Side-chain requirements of a minibinder against an ArsR-type protein

The target was an HTH ArsR-type domain-containing protein from Actinomycetes. Its site comprised a β-strand and neighbouring helices and loops.

Target sequence: MDAELADRIAALEARVAALEDRHGEHQAEPAASPGGLVGYHGELTEPLELSWAITITPGPMLAFEDGPRVEVLAALSSTARVALVRTLAEKGAQTAPALQEAADLGSPGQLYHHLKALTGAGIVEQDKRGSYRLRPTATIPVLVLLTAASDVAGQLKNLSVRPDRG

Starting 65-residue minibinder: SEREEEFEEIVEIAEEEKERLKEVFKKIEPIEEAELELDEEEPYARLRIKTENIEIDIRLRAPRN

Predicted structure:
Amino acid sequence: MDAELADRIAALEARVAALEDRHGEHQAEPAASPGGLVGYHGELTEPLELSWAITITPGPMLAFEDGPRVEVLAALSSTARVALVRTLAEKGAQTAPALQEAADLGSPGQLYHHLKALTGAGIVEQDKRGSYRLRPTATIPVLVLLTAASDVAGQLKNLSVRPDRG
Amino acid sequence: SEREEEFEEIVEIAEEEKERLKEVFKKIEPIEEAELELDEEEPYARLRIKTENIEIDIRLRAPRN
């Protein structure tokens, strides 16, 4: 076989492999667009199988009105409310008494005060059986927010050892 | 049946989210692609929305026993 032809065939095979690599789930690292890229993804298997993947250019994200996103963040700015969210994420839908116990709340009134803040922010809802659950469309976004907060707070530092430093 | 109820709930969630996102994007930028894929047998729903600056891919399925 002509060496030049063999080189052309190898080059075509490399191009095909690169295209196949980009086609499936391996689009997780798109090329940076003008203005950069911010995104998140997550997958859960219980209580529903959820998969969430969002990418956005920082400019449009920074231009969103602050009021709604501050309301979500404010709802999560309480150890009691984070405990409620964590319980719902771990165990799925829970009754009010189960949630009061899990968050170590002294009264049903304290519980309902916190649940009102979480439902008002769109994080929690009552299901058809009257139990409380994370709103399905808010579940992965809220867990991503908690993950990012833990990262900023330095709780992930021991998990981010980089191999090329070793 | 239990599977039919699970599918109906998944469809409600996915369709409500699709309509909510369409209203949001009317104020931001045009939607270039929008697809809602449903499968009653799993049951399963997938919502994909793409604009110039935003890509969203959401999948919902009832857990298997």

The strand ran from target Glu49 to Ile56, with Pro60, Phe64, Arg133, Pro136 and Thr137 nearby. All structures and binding effects were computed, and none was measured experimentally. Each variant carried substitutions in the binder and was compared with the parent sequence, the best design up to that point. The starting design could not be placed reliably on the target.

The first variant changed glutamate 17 to histidine in the first helix and arginine 61 to lysine in the third strand, with no appreciable predicted effect on binding. His17 lay against target Thr137 and Lys61 formed a backbone hydrogen bond with target Glu49, but neither substitution was retained.

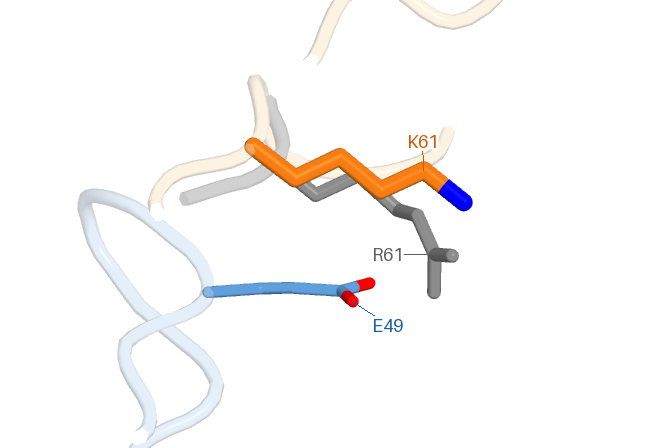
Arginine 61 to lysine beside target Glu49, with the old side chain in gray, the new one in orange and the target in blue. In every panel, a dashed line is a polar contact in that particular model; the text follows the consensus of the predictions, so the two can differ.

Changing isoleucine 54 to phenylalanine and isoleucine 58 to serine, both in the third strand, was predicted to impair binding. Neither parent nor variant had a dependable placement, so contacts offered no explanation.

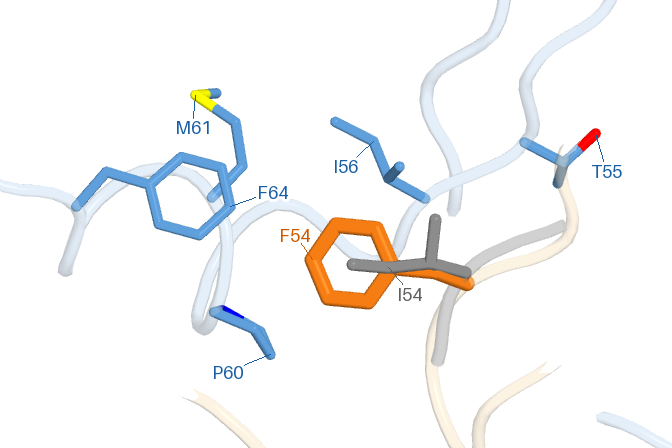
Isoleucine 54 to phenylalanine, with target Ile56, Pro60 and Phe64.

Substitution of helix glutamate 12 to leucine left predicted binding essentially unchanged. Trading a charge for a hydrophobic group here did not settle the binder's position.

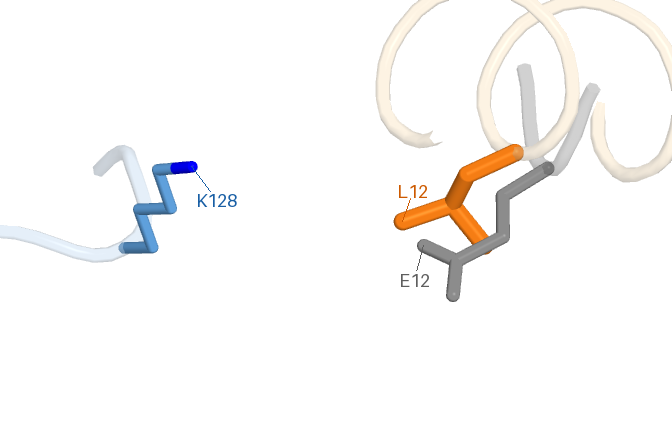
Glutamate 12 to leucine, with target Lys128.

Three strand substitutions, arginine 59 to lysine, leucine 60 to methionine and arginine 61 to lysine, were together predicted to improve binding. The binder now had a defined position: the backbones of Lys59 and Lys61 hydrogen-bonded to target Ser51 and Glu49, while Met60 rested on target Leu50. This suggested strand pairing supported by hydrophobic contact, although no single substitution could be credited. The variant became the parent sequence.

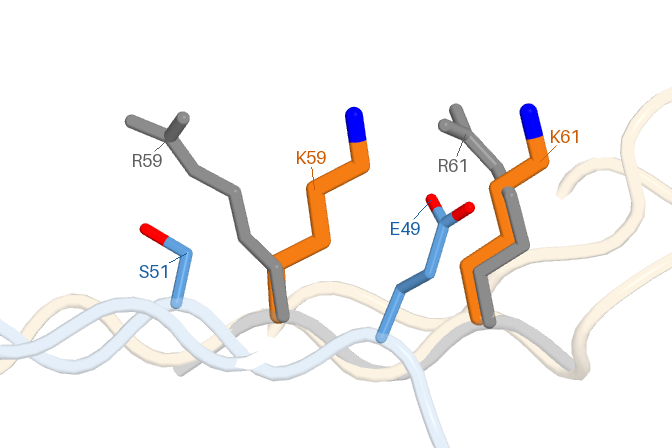
Arginine 59 to lysine and arginine 61 to lysine, with target Glu49 and Ser51.

For alanine 14 to methionine with glutamate 23 to lysine, both in the helix, the predicted effect was positive. Neither position touched the target consistently before or after. However, the binder shifted, Met60 gaining target Leu48 and Pro136 as Ile13 lost Pro136, so the benefit may have been indirect. Both substitutions were carried forward.

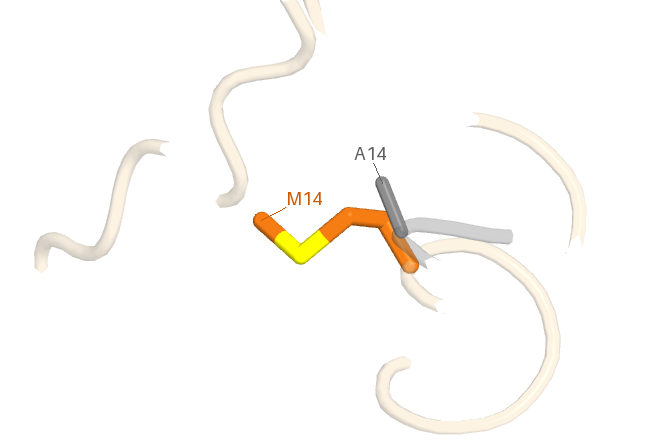
Alanine 14 to methionine, with no target residue close enough to be drawn.

A variant combining glutamate 9 to aspartate in the helix with the loop substitutions asparagine 53 to tyrosine and arginine 64 to proline had a negative predicted effect. Position 9 switched its salt bridge from target Arg133 to Lys128, and Pro64 could not maintain the one with target Glu49. Tyr53 stayed against target Thr57 and Pro60, but with altered hydrogen bonding. Any of these changes could have contributed.

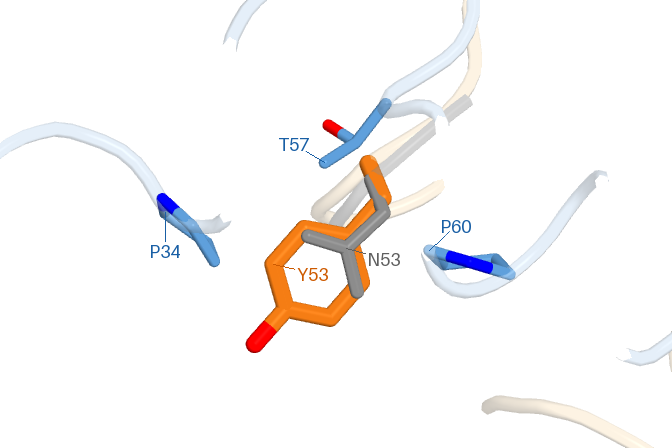
Asparagine 53 to tyrosine, with target Thr57 and Pro60.

On its own, arginine 64 to lysine made little difference to predicted binding. The salt bridge to target Glu49 disappeared, implying that this loop interaction contributed little, and the parent was kept.

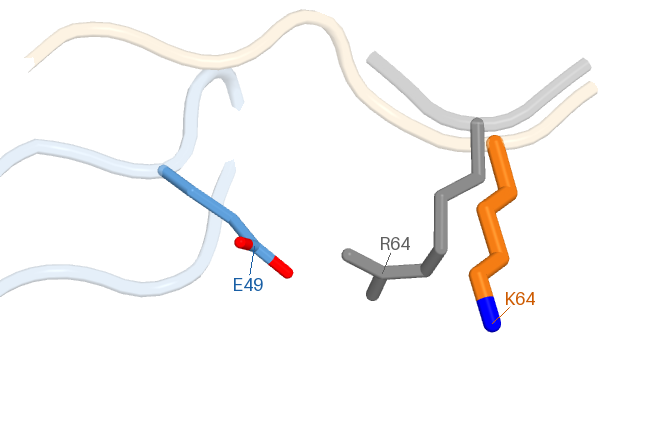
Arginine 64 to lysine, with target Glu49.

Asparagine 53 to tyrosine, paired with lysine 61 to serine, was predicted to impair binding. Backbone pairing survived at both positions, but Tyr53 lacked asparagine's additional hydrogen bond to target Thr57, and the short serine lost lysine's packing and salt bridge with target Glu49. Either side-chain loss could have been responsible.

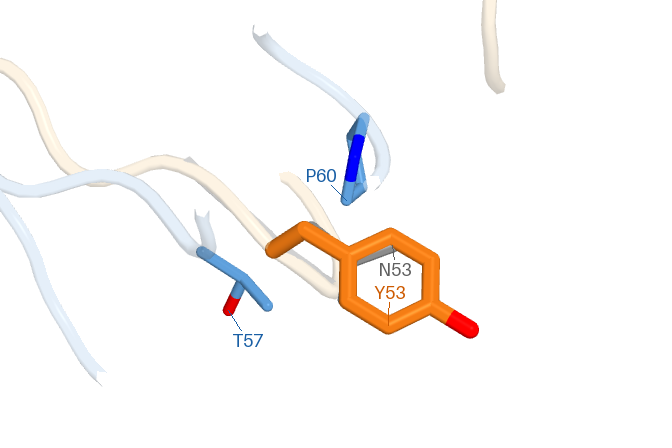
Asparagine 53 to tyrosine beside target Thr57 and Pro60, with the old binder overlaid on the new pose.

The predicted effect of helix isoleucine 28 to tyrosine with strand lysine 59 to arginine was neutral. Tyr28 preserved contact with target Phe64 and added a hydrogen bond to the target's Glu65 backbone, while Arg59 added packing and a hydrogen bond with target Ser51. These extra contacts brought no evident net benefit, and the substitutions were dropped.

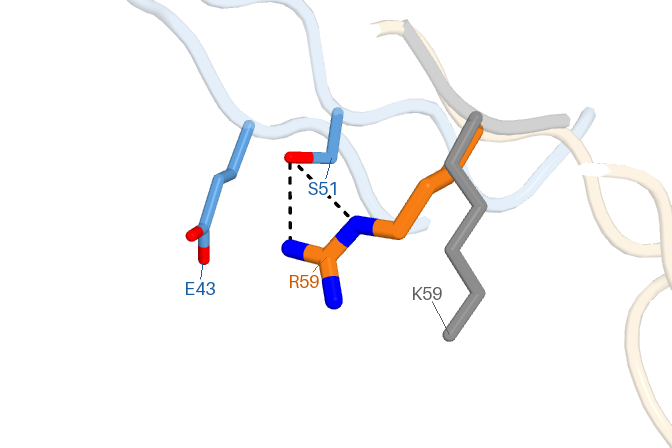
Lysine 59 to arginine, with target Glu43 and Ser51.

Two loop substitutions, glutamate 29 to lysine and proline 63 to serine, gave a negative predicted effect. Position 29 lost a marginal contact with target Pro60, and position 63 exchanged packing against target Leu48 for hydrogen bonds to the target backbone at Thr45 and Pro47. Binder Ile13 regained target Pro136, but Asn53 lost a hydrogen bond to target Thr57, so the disturbance appeared to extend along the interface.

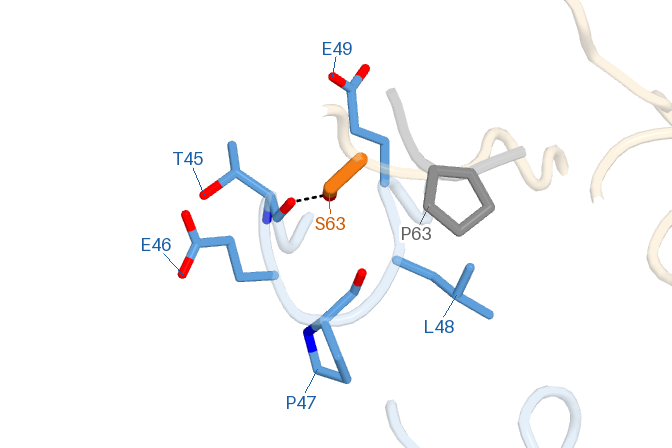
Proline 63 to serine, with target Thr45, Pro47 and Leu48.

When glutamate 17 to histidine was combined with isoleucine 58 to glutamine, binding was predicted to improve. His17 kept glutamate's contact with target Thr137 and also reached target Trp52. Gln58 lay against that tryptophan, as isoleucine had, and binder Met14 and Met60 joined them. Closer enclosure of the broad indole ring was a plausible cause, though the individual contributions were unresolved. This variant became the parent sequence.

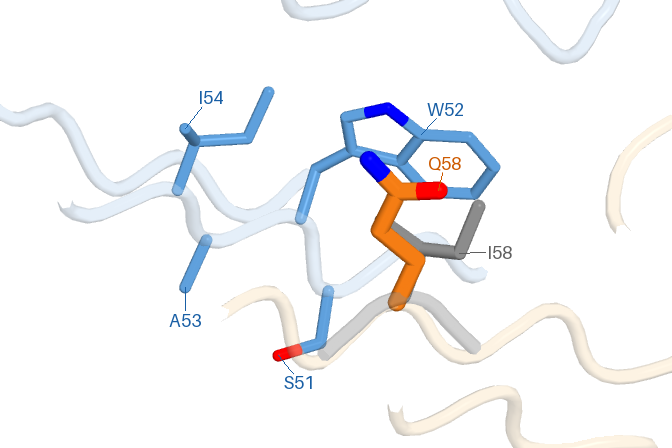
Isoleucine 58 to glutamine, with target Ser51, Trp52, Ala53 and Ile54.

Phenylalanine 25 to lysine, in the helix, was predicted to impair binding severely. Phe25 had only grazed target Phe64, and losing so slight a contact hardly explained the result. The aromatic ring may instead have supported the binder's own core, where a charge would be poorly accommodated.

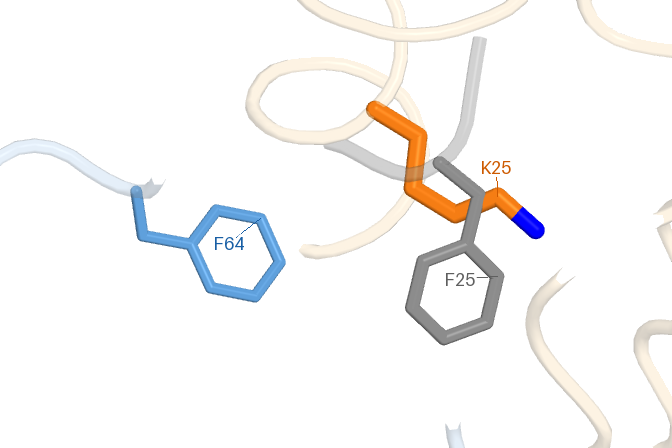
Phenylalanine 25 to lysine, with target Phe64.

Combining isoleucine 28 to aspartate, glutamine 58 to threonine and methionine 60 to glutamine had a strongly negative predicted effect. The binder could no longer be placed reliably. In the parent, Ile28 had covered target Pro60 and Phe64, Gln58 had met Trp52, and Met60 had contacted Leu48, Leu50, Trp52 and Pro136. Polar replacements at 28 and 60 probably suited these nonpolar surfaces poorly, but their effects could not be separated from that of Thr58.

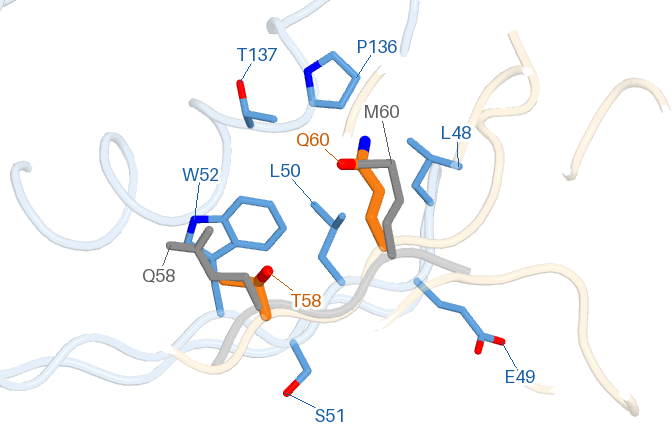
Methionine 60 to glutamine and glutamine 58 to threonine, overlaid on the earlier design's pose, with target Leu48, Leu50, Trp52 and Pro136.

Predicted binding was about the same after glutamate 9 to serine. The helix lost its salt bridge to target Arg133, which therefore seemed dispensable. The parent sequence remained in place.

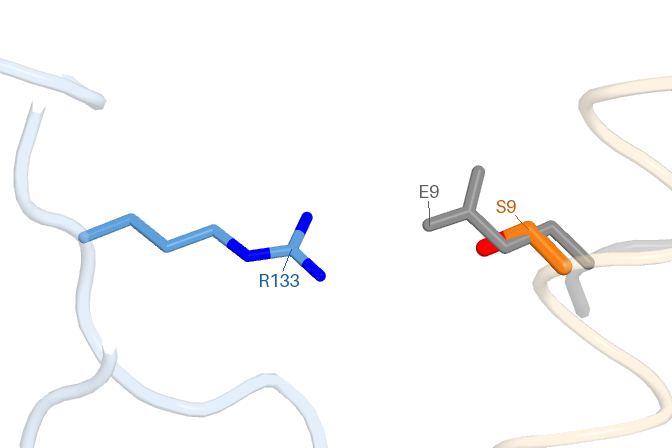
Glutamate 9 to serine, with target Arg133.

Histidine 17 to threonine, together with the strand substitutions glutamate 55 to histidine and isoleucine 56 to phenylalanine, was predicted to impair binding greatly. His55 retained backbone pairing with target Thr55, and Phe56 still met target Ile54. The smaller Thr17 scarcely reached target Thr137 and lost Trp52, as did binder Met14. Uncovering the tryptophan may have been costly, although a poor fit of either new strand residue remained possible.

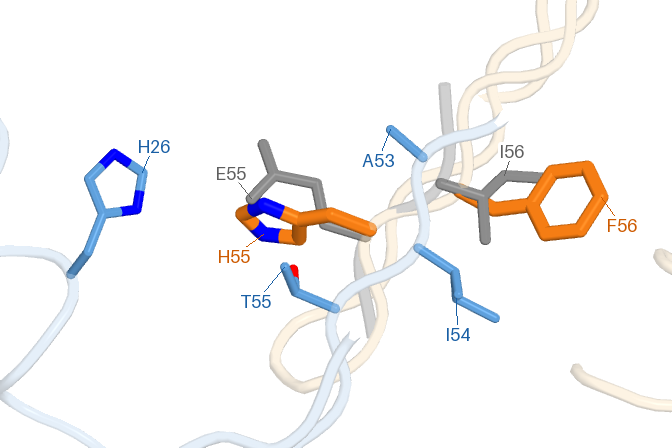
Glutamate 55 to histidine and isoleucine 56 to phenylalanine, with target Ala53, Ile54 and Thr55.

For glutamine 58 to tryptophan alone, the predicted effect was negative and large. The new side chain still touched target Trp52, but the binder shifted. A space that had accepted isoleucine and glutamine was probably too confined for a rigid indole.

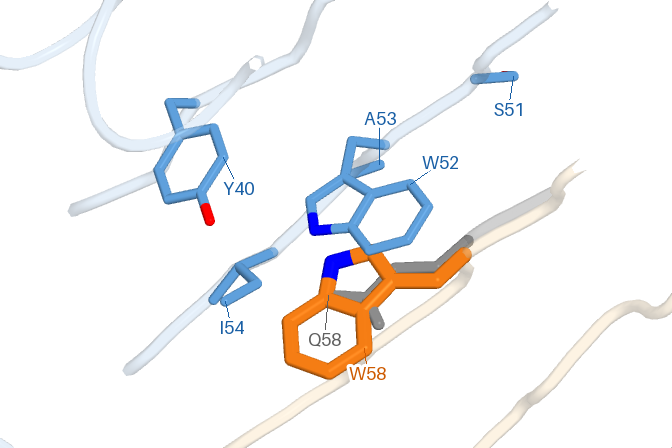
Glutamine 58 to tryptophan, with target Tyr40, Trp52 and Ile54.

Lysine 61 to phenylalanine was predicted to improve binding and was retained. Phe61 kept the backbone hydrogen bond and packing with target Glu49 while giving up the salt bridge; elsewhere, Met60 lost target Trp52 and Pro63 lost target Leu48. The contacts alone did not explain the gain. Phenylalanine favors strand geometry and might cover the glutamate's aliphatic portion well, which would also fit the poorer result of the variant containing serine here.

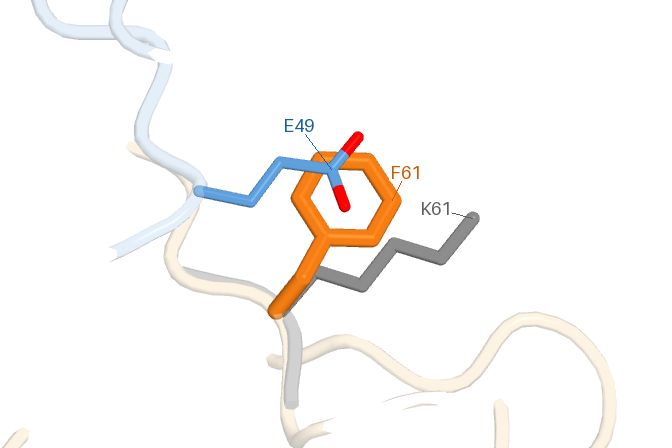
Lysine 61 to phenylalanine beside target Glu49, with the old binder overlaid on the new pose.

This Phe61 variant was the best design overall, with a confidently modelled interface and far better predicted binding than the start. It also carried Met14, His17, Lys23, Gln58, Lys59 and Met60.

Final sequence: SEREEEFEEIVEIMEEHKERLKKVFKKIEPIEEAELELDEEEPYARLRIKTENIEIDQKMFAPRN

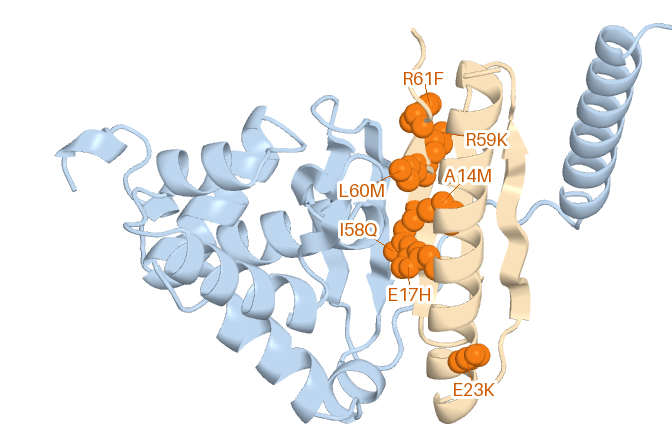
The final complex, with the target in pale blue, the binder in pale orange and side chains differing from the start as orange spheres.

Taken together, the predictions favored a binder that paired its backbone at positions 53, 55, 57, 59 and 61 with target Thr57, Thr55, Ala53, Ser51 and Glu49. Along this strand they favored asparagine at 53 for its extra hydrogen bond, isoleucines at 54 and 56 against target Ile56 and Ile54, a flexible hydrophobic methionine at 60 against target Leu50 and Pro136, and an aromatic residue at 61. Target Trp52 was best surrounded by binder Met14, His17 and a moderately sized Gln58, while target Phe64 was met by nonpolar residues at 24 and 28. Several of these preferences rested on combined substitutions.

Salt bridges from binder positions 9, 61 and 64 appeared expendable. The predictions argued most clearly against a bulky ring at 58 and a lysine in place of Phe25. More tentatively, they disfavored tyrosine at 53, a small residue at 17, aspartate at 28 and glutamine at 60.